Scientist: The target is a bacterial DUF2188 domain-containing protein, or possibly one domain of it: MPYEVYLYSIPKVSDDGKQSIPGPDSKRQEFASVDQARSFVNENKDKYDRIVLMESGGDGQKVVERYVDGNQA

The starting binder is a nanobody, numbered sequentially rather than by an antibody scheme: QVQLQESGGGLVQAGGSLRLSCAASGTIYSILEMGWYRQAPGKEREFVAAIEDNGRTYYADSVKGRFTISRDNAKNTVYLQMNSLKPEDTAVYYCAVEVRRSPGGPSYMYWGQGTQVTVSS

Predicted structure:
């Protein structure tokens, strides 16, 4: 499948600064179309700190879209 | 056009340490992000750690406090210092590097072939 999305979170720190608060586990998924990949991104962009949508083919995976804290970067 | 050379894996006892290295070469205008991912048998590949070109670092919760990522921009090399290793850290570790190949062009993610890390009890 030519499209791949990686999603991961950065652990948060508790209000007193002494404990790490875990986010959701990282996730990877492949898609046949960019529209399917974008739908998956939209479903998850509020849950993950970083999202990278990539297109396979040729040399390397082209980065199509990046999301940082729910905003396209 | 971009090659990644990974090294540093192996067999280690629980509580031990390993240091992974990954050097990038080829058609590189700039390197945006360098990082490490891992895949254990029967599991999806998961994020471990990343470092941006500005030095900002990110860690998965499961490794924070035990693993340290760093980069040497003169050598286009990323390192992962893994301390206090646990059997659940056993996986194939993959280097991932986001490269801009030309000014103003898109960026591309490149992946290493992986290096095995095995932590025995």

How does it sit?

Colleague: Its CDR3 lies along the target's Asp59 to Val63, with backbone hydrogen bonds from binder Ser107 to target Val63 and binder Met109 to target Gln61. Framework residues Tyr37 and Phe47 rest on the target's Tyr6 and Tyr8, while CDR2 faces its Ile10 and Arg50. All structures and binding effects here are computed and still need experimental testing.

Scientist: Is E52D+S107G+Y110I likely to make the binder stickier? Its Glu52 grazes target Arg50, Ser107 pairs with Val63, and Tyr110 hydrogen-bonds to Asp59 and lies against Asp59 and Gly60.

Colleague: No, likely less sticky. The mutant has no reliable pose, so the contacts cannot tell us which swap is responsible.

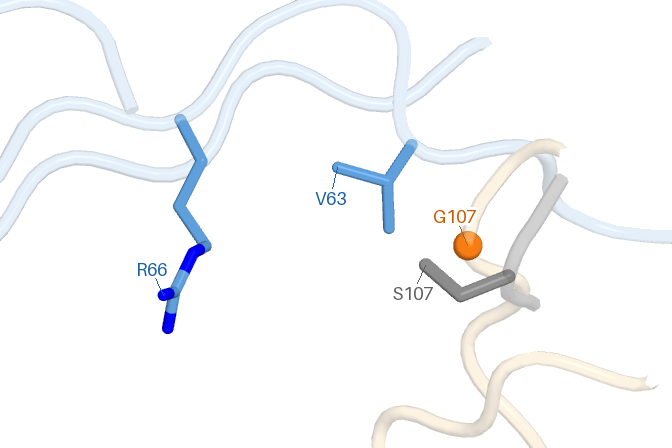
S107G near target Val63 and Arg66, with the old side chain gray, the new one orange and target residues blue. The close-ups each come from a single predicted structure, whose polar contacts are dashed; only those that persist from model to model count as bonds in the text.

Scientist: Does Y58I+Y59V+S107K make it a weaker binder? Binder Tyr58 contacts target Ile10 and hydrogen-bonds to Arg50, Tyr59 brushes Pro11, and Ser107 has that backbone bond.

Colleague: Not weaker; predicted stronger, in fact, so this becomes the working design. Ile58 gives up the hydrogen bond but adds target Tyr8 to its packing, Val59 still brushes Pro11, and Lys107 now also leans on Val63. Binder Glu33 gains a salt bridge to Arg66. Extra nonpolar contact may help, though the swaps share the credit.

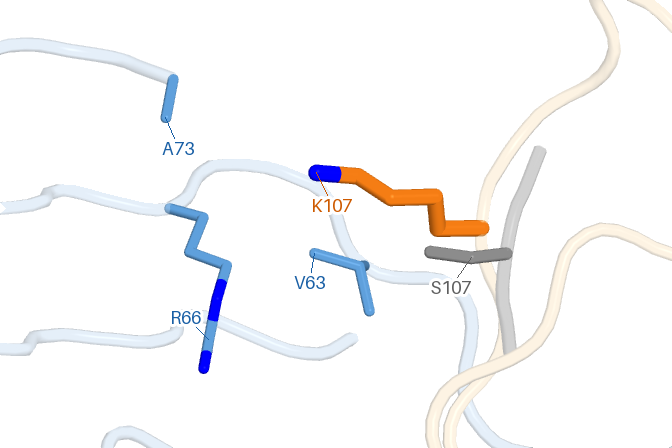
S107K with target Val63, Arg66 and Ala73.

Scientist: What would you expect from K107I+Y108S+Y110D? Binder Lys107 holds target Val63, Tyr108 rests on Lys62, and Tyr110 covers Asp59 and Gly60.

Colleague: Probably much weaker binding. Ile107 keeps its Val63 contacts, but Ser108 hardly reaches the target and Asp110 makes no lasting contact. Binder Arg101 also loses its salt bridge to Asp59. Removing two rings and placing an acid near Asp59 could both hurt.

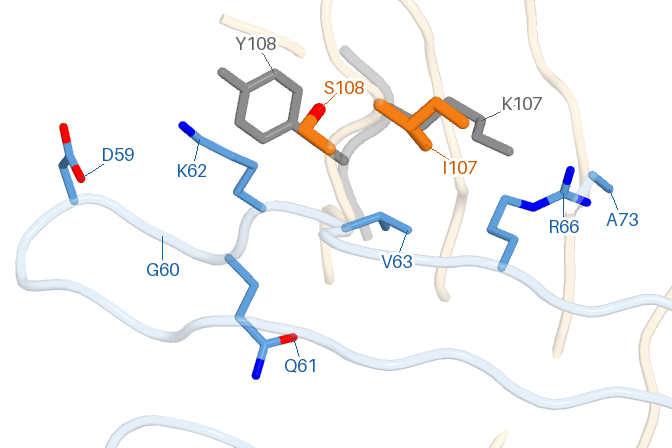
K107I and Y108S beside target Asp59 to Val63, Arg66 and Ala73.

Scientist: Is I58Q likely to be stickier? Binder Ile58 nestles against target Tyr8, Ile10 and Arg50.

Colleague: No, likely far less sticky. Gln58 hydrogen-bonds to Arg50 but loses Tyr8, as does binder Glu33. A polar amide may be poorly suited to this partly greasy patch.

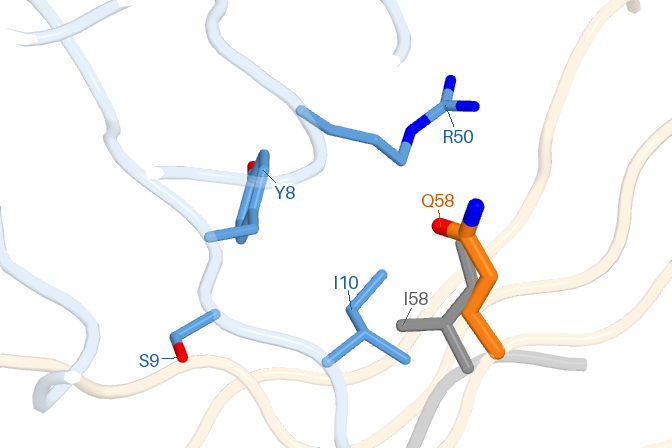
I58Q with target Tyr8, Ser9, Ile10 and Arg50.

Scientist: I wonder whether E33N weakens binding. Binder Glu33, in CDR1, hydrogen-bonds to target Tyr8 and forms a salt bridge with Arg66.

Colleague: It is predicted to strengthen it, and E33N joins the working design. Asn33 only skims Arg66, so the contacts don't explain the gain. Perhaps shedding water from a charged group here costs more than its bonds repay.

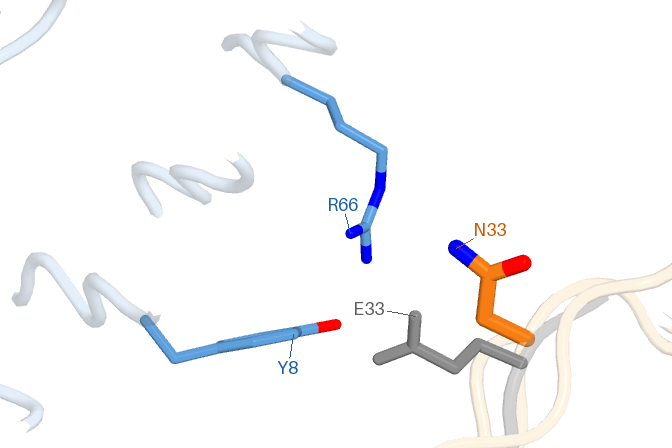
E33N with target Tyr8 and Arg66.

Scientist: What should R56W+V59K+E98Y do? Binder Arg56 sits near the like-charged target Arg50, Val59 brushes Pro11, and Glu98 touches Val63 and pairs with Arg66.

Colleague: Probably weaken binding greatly. No dependable pose emerges. Losing Glu98's salt bridge or fitting in two large rings might be the trouble, but these swaps cannot be separated.

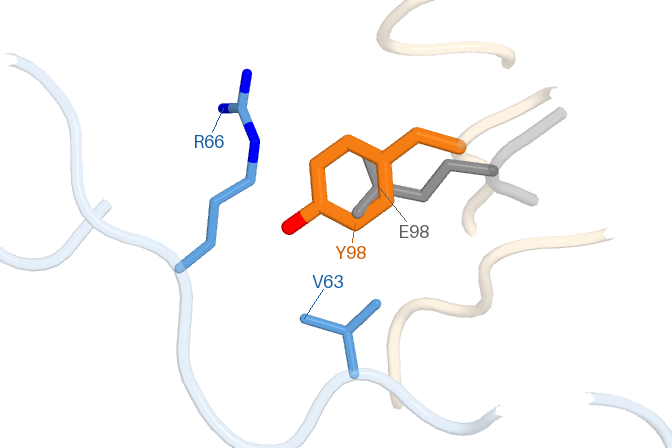
E98Y with target Val63 and Arg66.

Scientist: Is Y110A likely to improve the grip? Tyr110, in the binder's CDR3, lies over target Asp59 and Gly60 and hydrogen-bonds to Asp59.

Colleague: No, the predicted grip is far weaker, and the pose becomes uncertain. A methyl group can supply neither the broad face nor the hydrogen bond, which suggests that tyrosine anchors this loop.

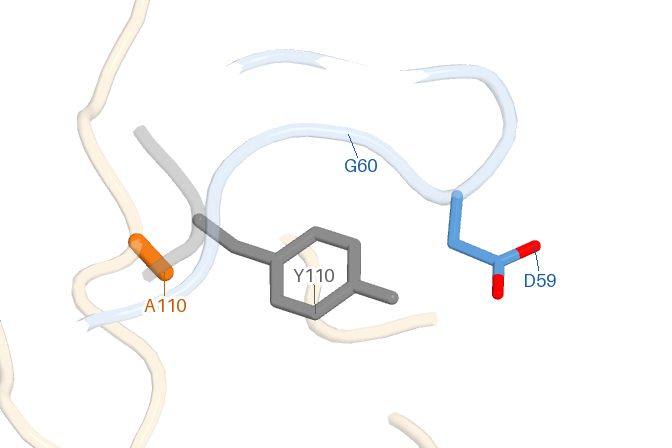
Y110A with target Asp59 and Gly60.

Scientist: Does N33W+A50M+Y108N make a weaker binder? Binder Asn33 and Ala50 only graze target Arg66 and Tyr8, respectively, while Tyr108 lies along Gln61 and Lys62.

Colleague: Yes, a much weaker one by prediction, without a trustworthy pose. Crowding at 33 and 50 is plausible, as is lost packing at 108.

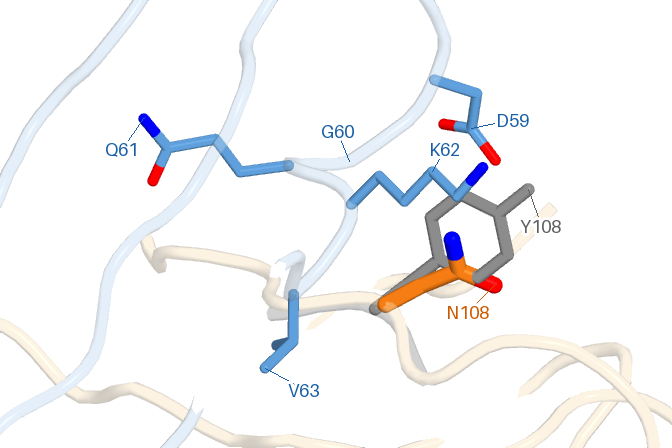
Y108N, with the mutant laid onto the earlier design's pose, beside target Asp59 to Val63.

Scientist: What do you expect of Y110R? The binder's tyrosine there bonds to the acidic target Asp59 and covers Gly60.

Colleague: Probably a large loss of binding. Despite its opposite charge, Arg110 scarcely meets Asp59 or Gly60, and binder Arg101 loses its salt bridge to Asp59. The site seems to need a ring's shape more than another positive charge.

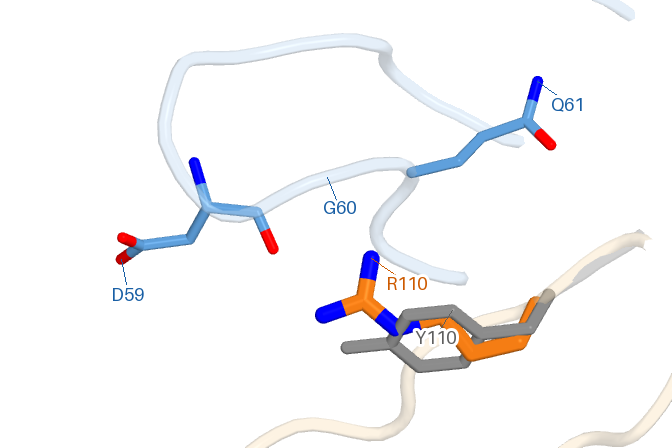
Y110R with target Asp59, Gly60 and Gln61.

Scientist: Is Y110F likely to be stickier? It removes just the hydroxyl from the binder tyrosine that contacts target Asp59 and Gly60.

Colleague: No, likely less sticky, though the drop is smaller than with alanine or arginine. Phe110 retains the packing without the hydrogen bond, and some binder contacts with Pro11 and Lys62 fade. Both ring and hydroxyl appear to contribute.

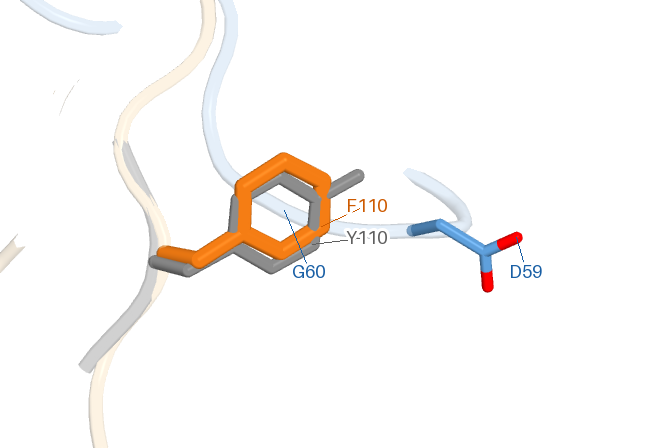
Y110F with target Asp59 and Gly60.

Scientist: Can you tell me whether K107Q weakens binding? Binder Lys107 packs and backbone-bonds with target Val63, close to the positive Arg66.

Colleague: Yes, the prediction is much weaker. Gln107 keeps both Val63 contacts and replaces the charge repulsion with a hydrogen bond to Arg66. That looks favorable, so the contacts leave the loss unexplained.

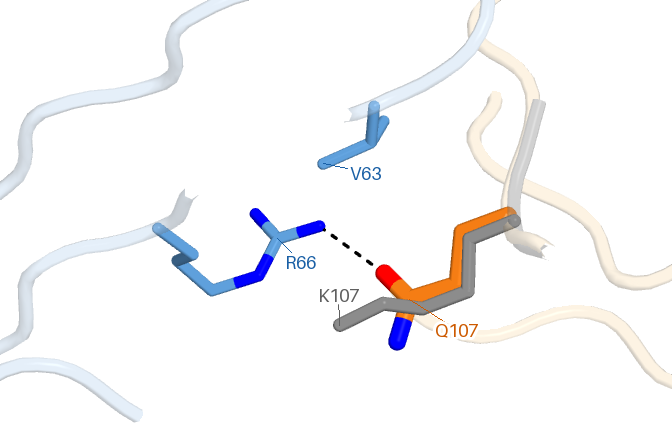
K107Q with target Val63 and Arg66.

Scientist: And what would E52D do alone? In the working design, Glu52 of CDR2 forms a salt bridge with target Arg50.

Colleague: Probably weaken binding sharply, and the mutant has no convincing pose. Aspartate keeps the charge but is one carbon shorter, so it may fail to reach Arg50.

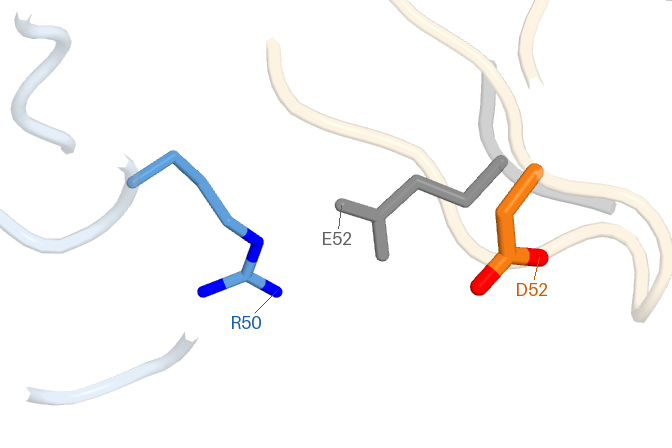
E52D with target Arg50.

Scientist: Is N33D likely to make it stickier? Binder Asn33 makes only glancing contact with target Arg66.

Colleague: No, likely less sticky. Asp33 forms a salt bridge with Arg66, while binder Arg45 slips off Tyr6. Both acids now trail asparagine, which suggests that negative charge is unwelcome here even with a partner.

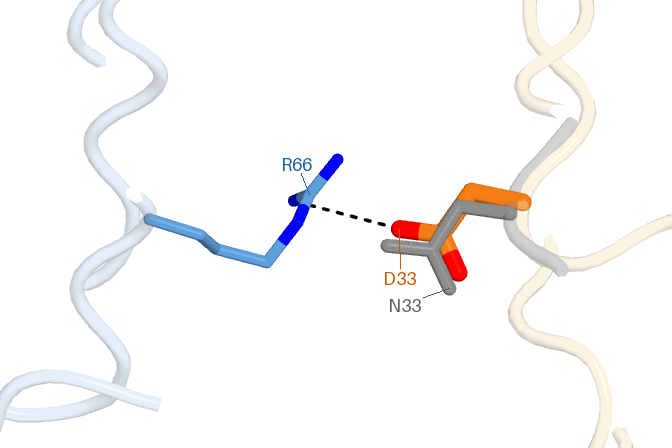
N33D with target Arg66.

Scientist: Does I58G give a weaker binder? It removes the binder side chain that lies against target Tyr8, Ile10 and Arg50.

Colleague: Not weaker, just about equivalent in the prediction, so Ile58 stays. Gly58 only skims Ile10 and Pro11, and binder Lys64 shifts from Pro11 to Ser20. Isoleucine's packing seems dispensable, so glutamine's problem may be the polar group it adds.

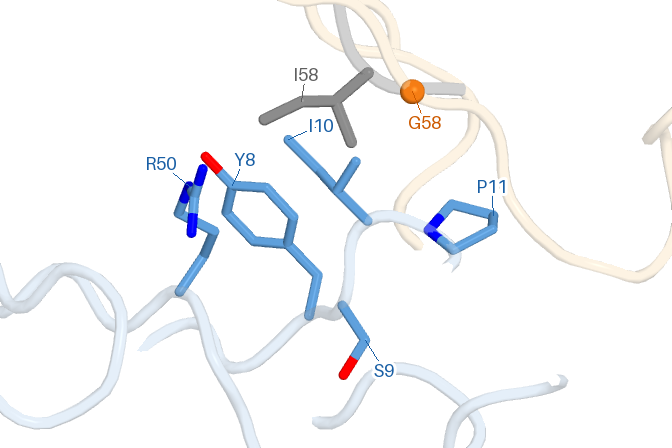
I58G with target Tyr8 to Pro11 and Arg50.

Scientist: What would you expect from N33D+V59I+P106V? Binder Asn33 grazes target Arg66, Val59 brushes Pro11, and Pro106 rests on Lys62.

Colleague: Probably far weaker binding. Asp33 again pairs with Arg66, while Ile59 and Val106 keep the old contacts. The drop exceeds that of N33D alone, so the other swaps seem to add a cost, perhaps because losing proline loosens CDR3.

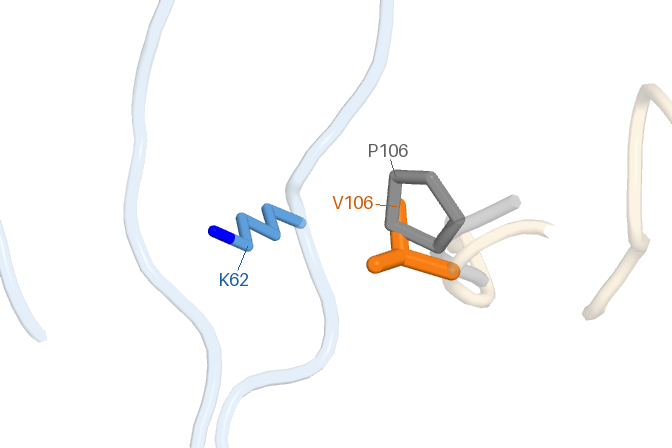
P106V with target Lys62.

Scientist: Is I58Y likely to be stickier? It restores the binder's original tyrosine where Ile58 meets target Tyr8, Ile10 and Arg50.

Colleague: No, likely much less sticky. Tyr58 touches all three and hydrogen-bonds to Arg50, but binder Asp61 loses Pro11 and Tyr108 loses Gln61. As with glutamine, a polar group engaging Arg50 may unsettle the surrounding fit.

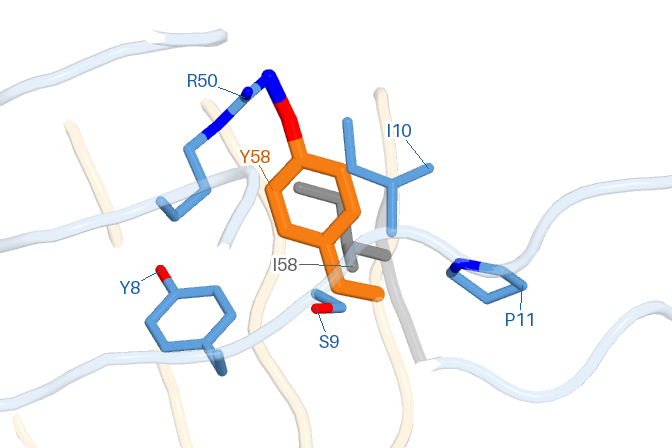
I58Y with target Tyr8 to Pro11 and Arg50.

Scientist: I wonder whether K107N makes a weaker binder. Its Lys107 sits on target Val63, near Arg66.

Colleague: Yes, it is predicted to be weaker, though less so than with glutamine. Asn107 preserves the Val63 contacts, and binder Arg45 loses Tyr6. Neither amide matches lysine, for reasons the local contacts don't reveal.

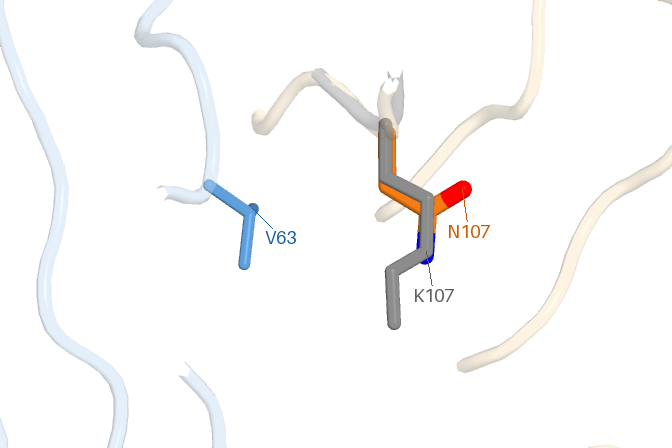
K107N with target Val63.

Scientist: What should Y108L do to binding? Binder Tyr108 spans target Gln61 and Lys62.

Colleague: Probably weaken it a great deal. Leu108 reaches only Lys62, and farther away the binder loses hydrogen bonds to Ser26 and Gly23. The broad ring may help hold the whole nanobody at its angle.

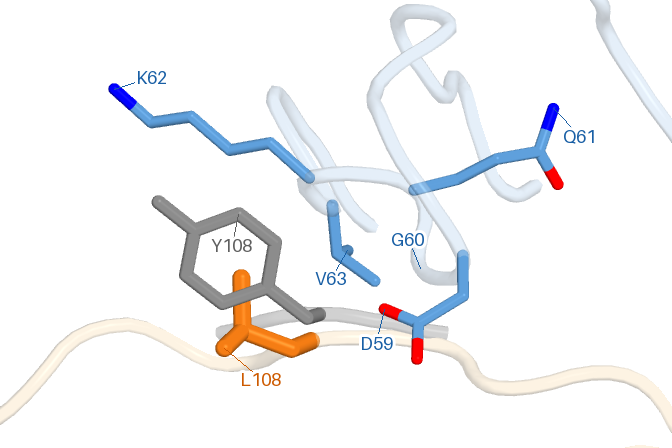
Y108L beside target Asp59 to Val63.

Scientist: Which design comes out best overall?

Colleague: The one carrying E33N+Y58I+Y59V+S107K. It is predicted to bind far better than the start, with moderate confidence in its interface. Its sequence is: QVQLQESGGGLVQAGGSLRLSCAASGTIYSILNMGWYRQAPGKEREFVAAIEDNGRTIVADSVKGRFTISRDNAKNTVYLQMNSLKPEDTAVYYCAVEVRRSPGGPKYMYWGQGTQVTVSS

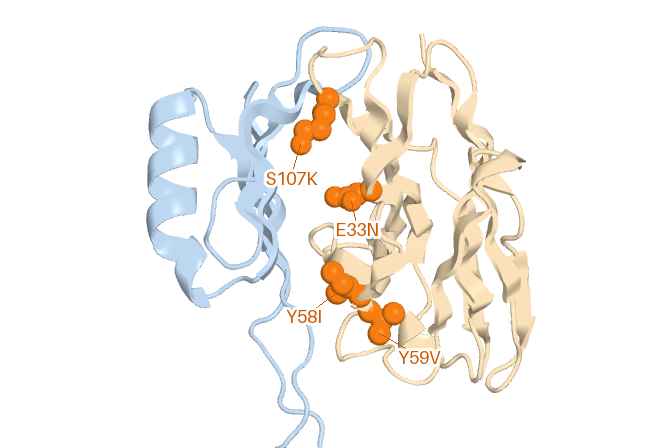
The final complex, with the target pale blue, the binder pale orange and side chains that differ from the start as orange spheres.

Scientist: So what does this target want from a binder?

Colleague: The predictions favor a CDR3 that pairs its backbone with target Gln61 and Val63, with tyrosine at binder position 108 across Gln61 and Lys62, and another at 110 offering ring and hydroxyl to Asp59 and Gly60. They also favor lysine at 107, a full-length glutamate at 52 for target Arg50, neutral asparagine at 33, and isoleucine or simply glycine at 58. The model retains framework packing on target Tyr6 and Tyr8 and salt bridges to Arg28, Asp59 and Arg66, though none is tested alone.

The predictions argue against replacing either CDR3 tyrosine, shortening Glu52, or placing an acid at 33, an amide at 107, or glutamine or tyrosine at 58. At those last three positions, an added hydrogen bond or salt bridge to a target arginine repeatedly comes with weaker predicted binding.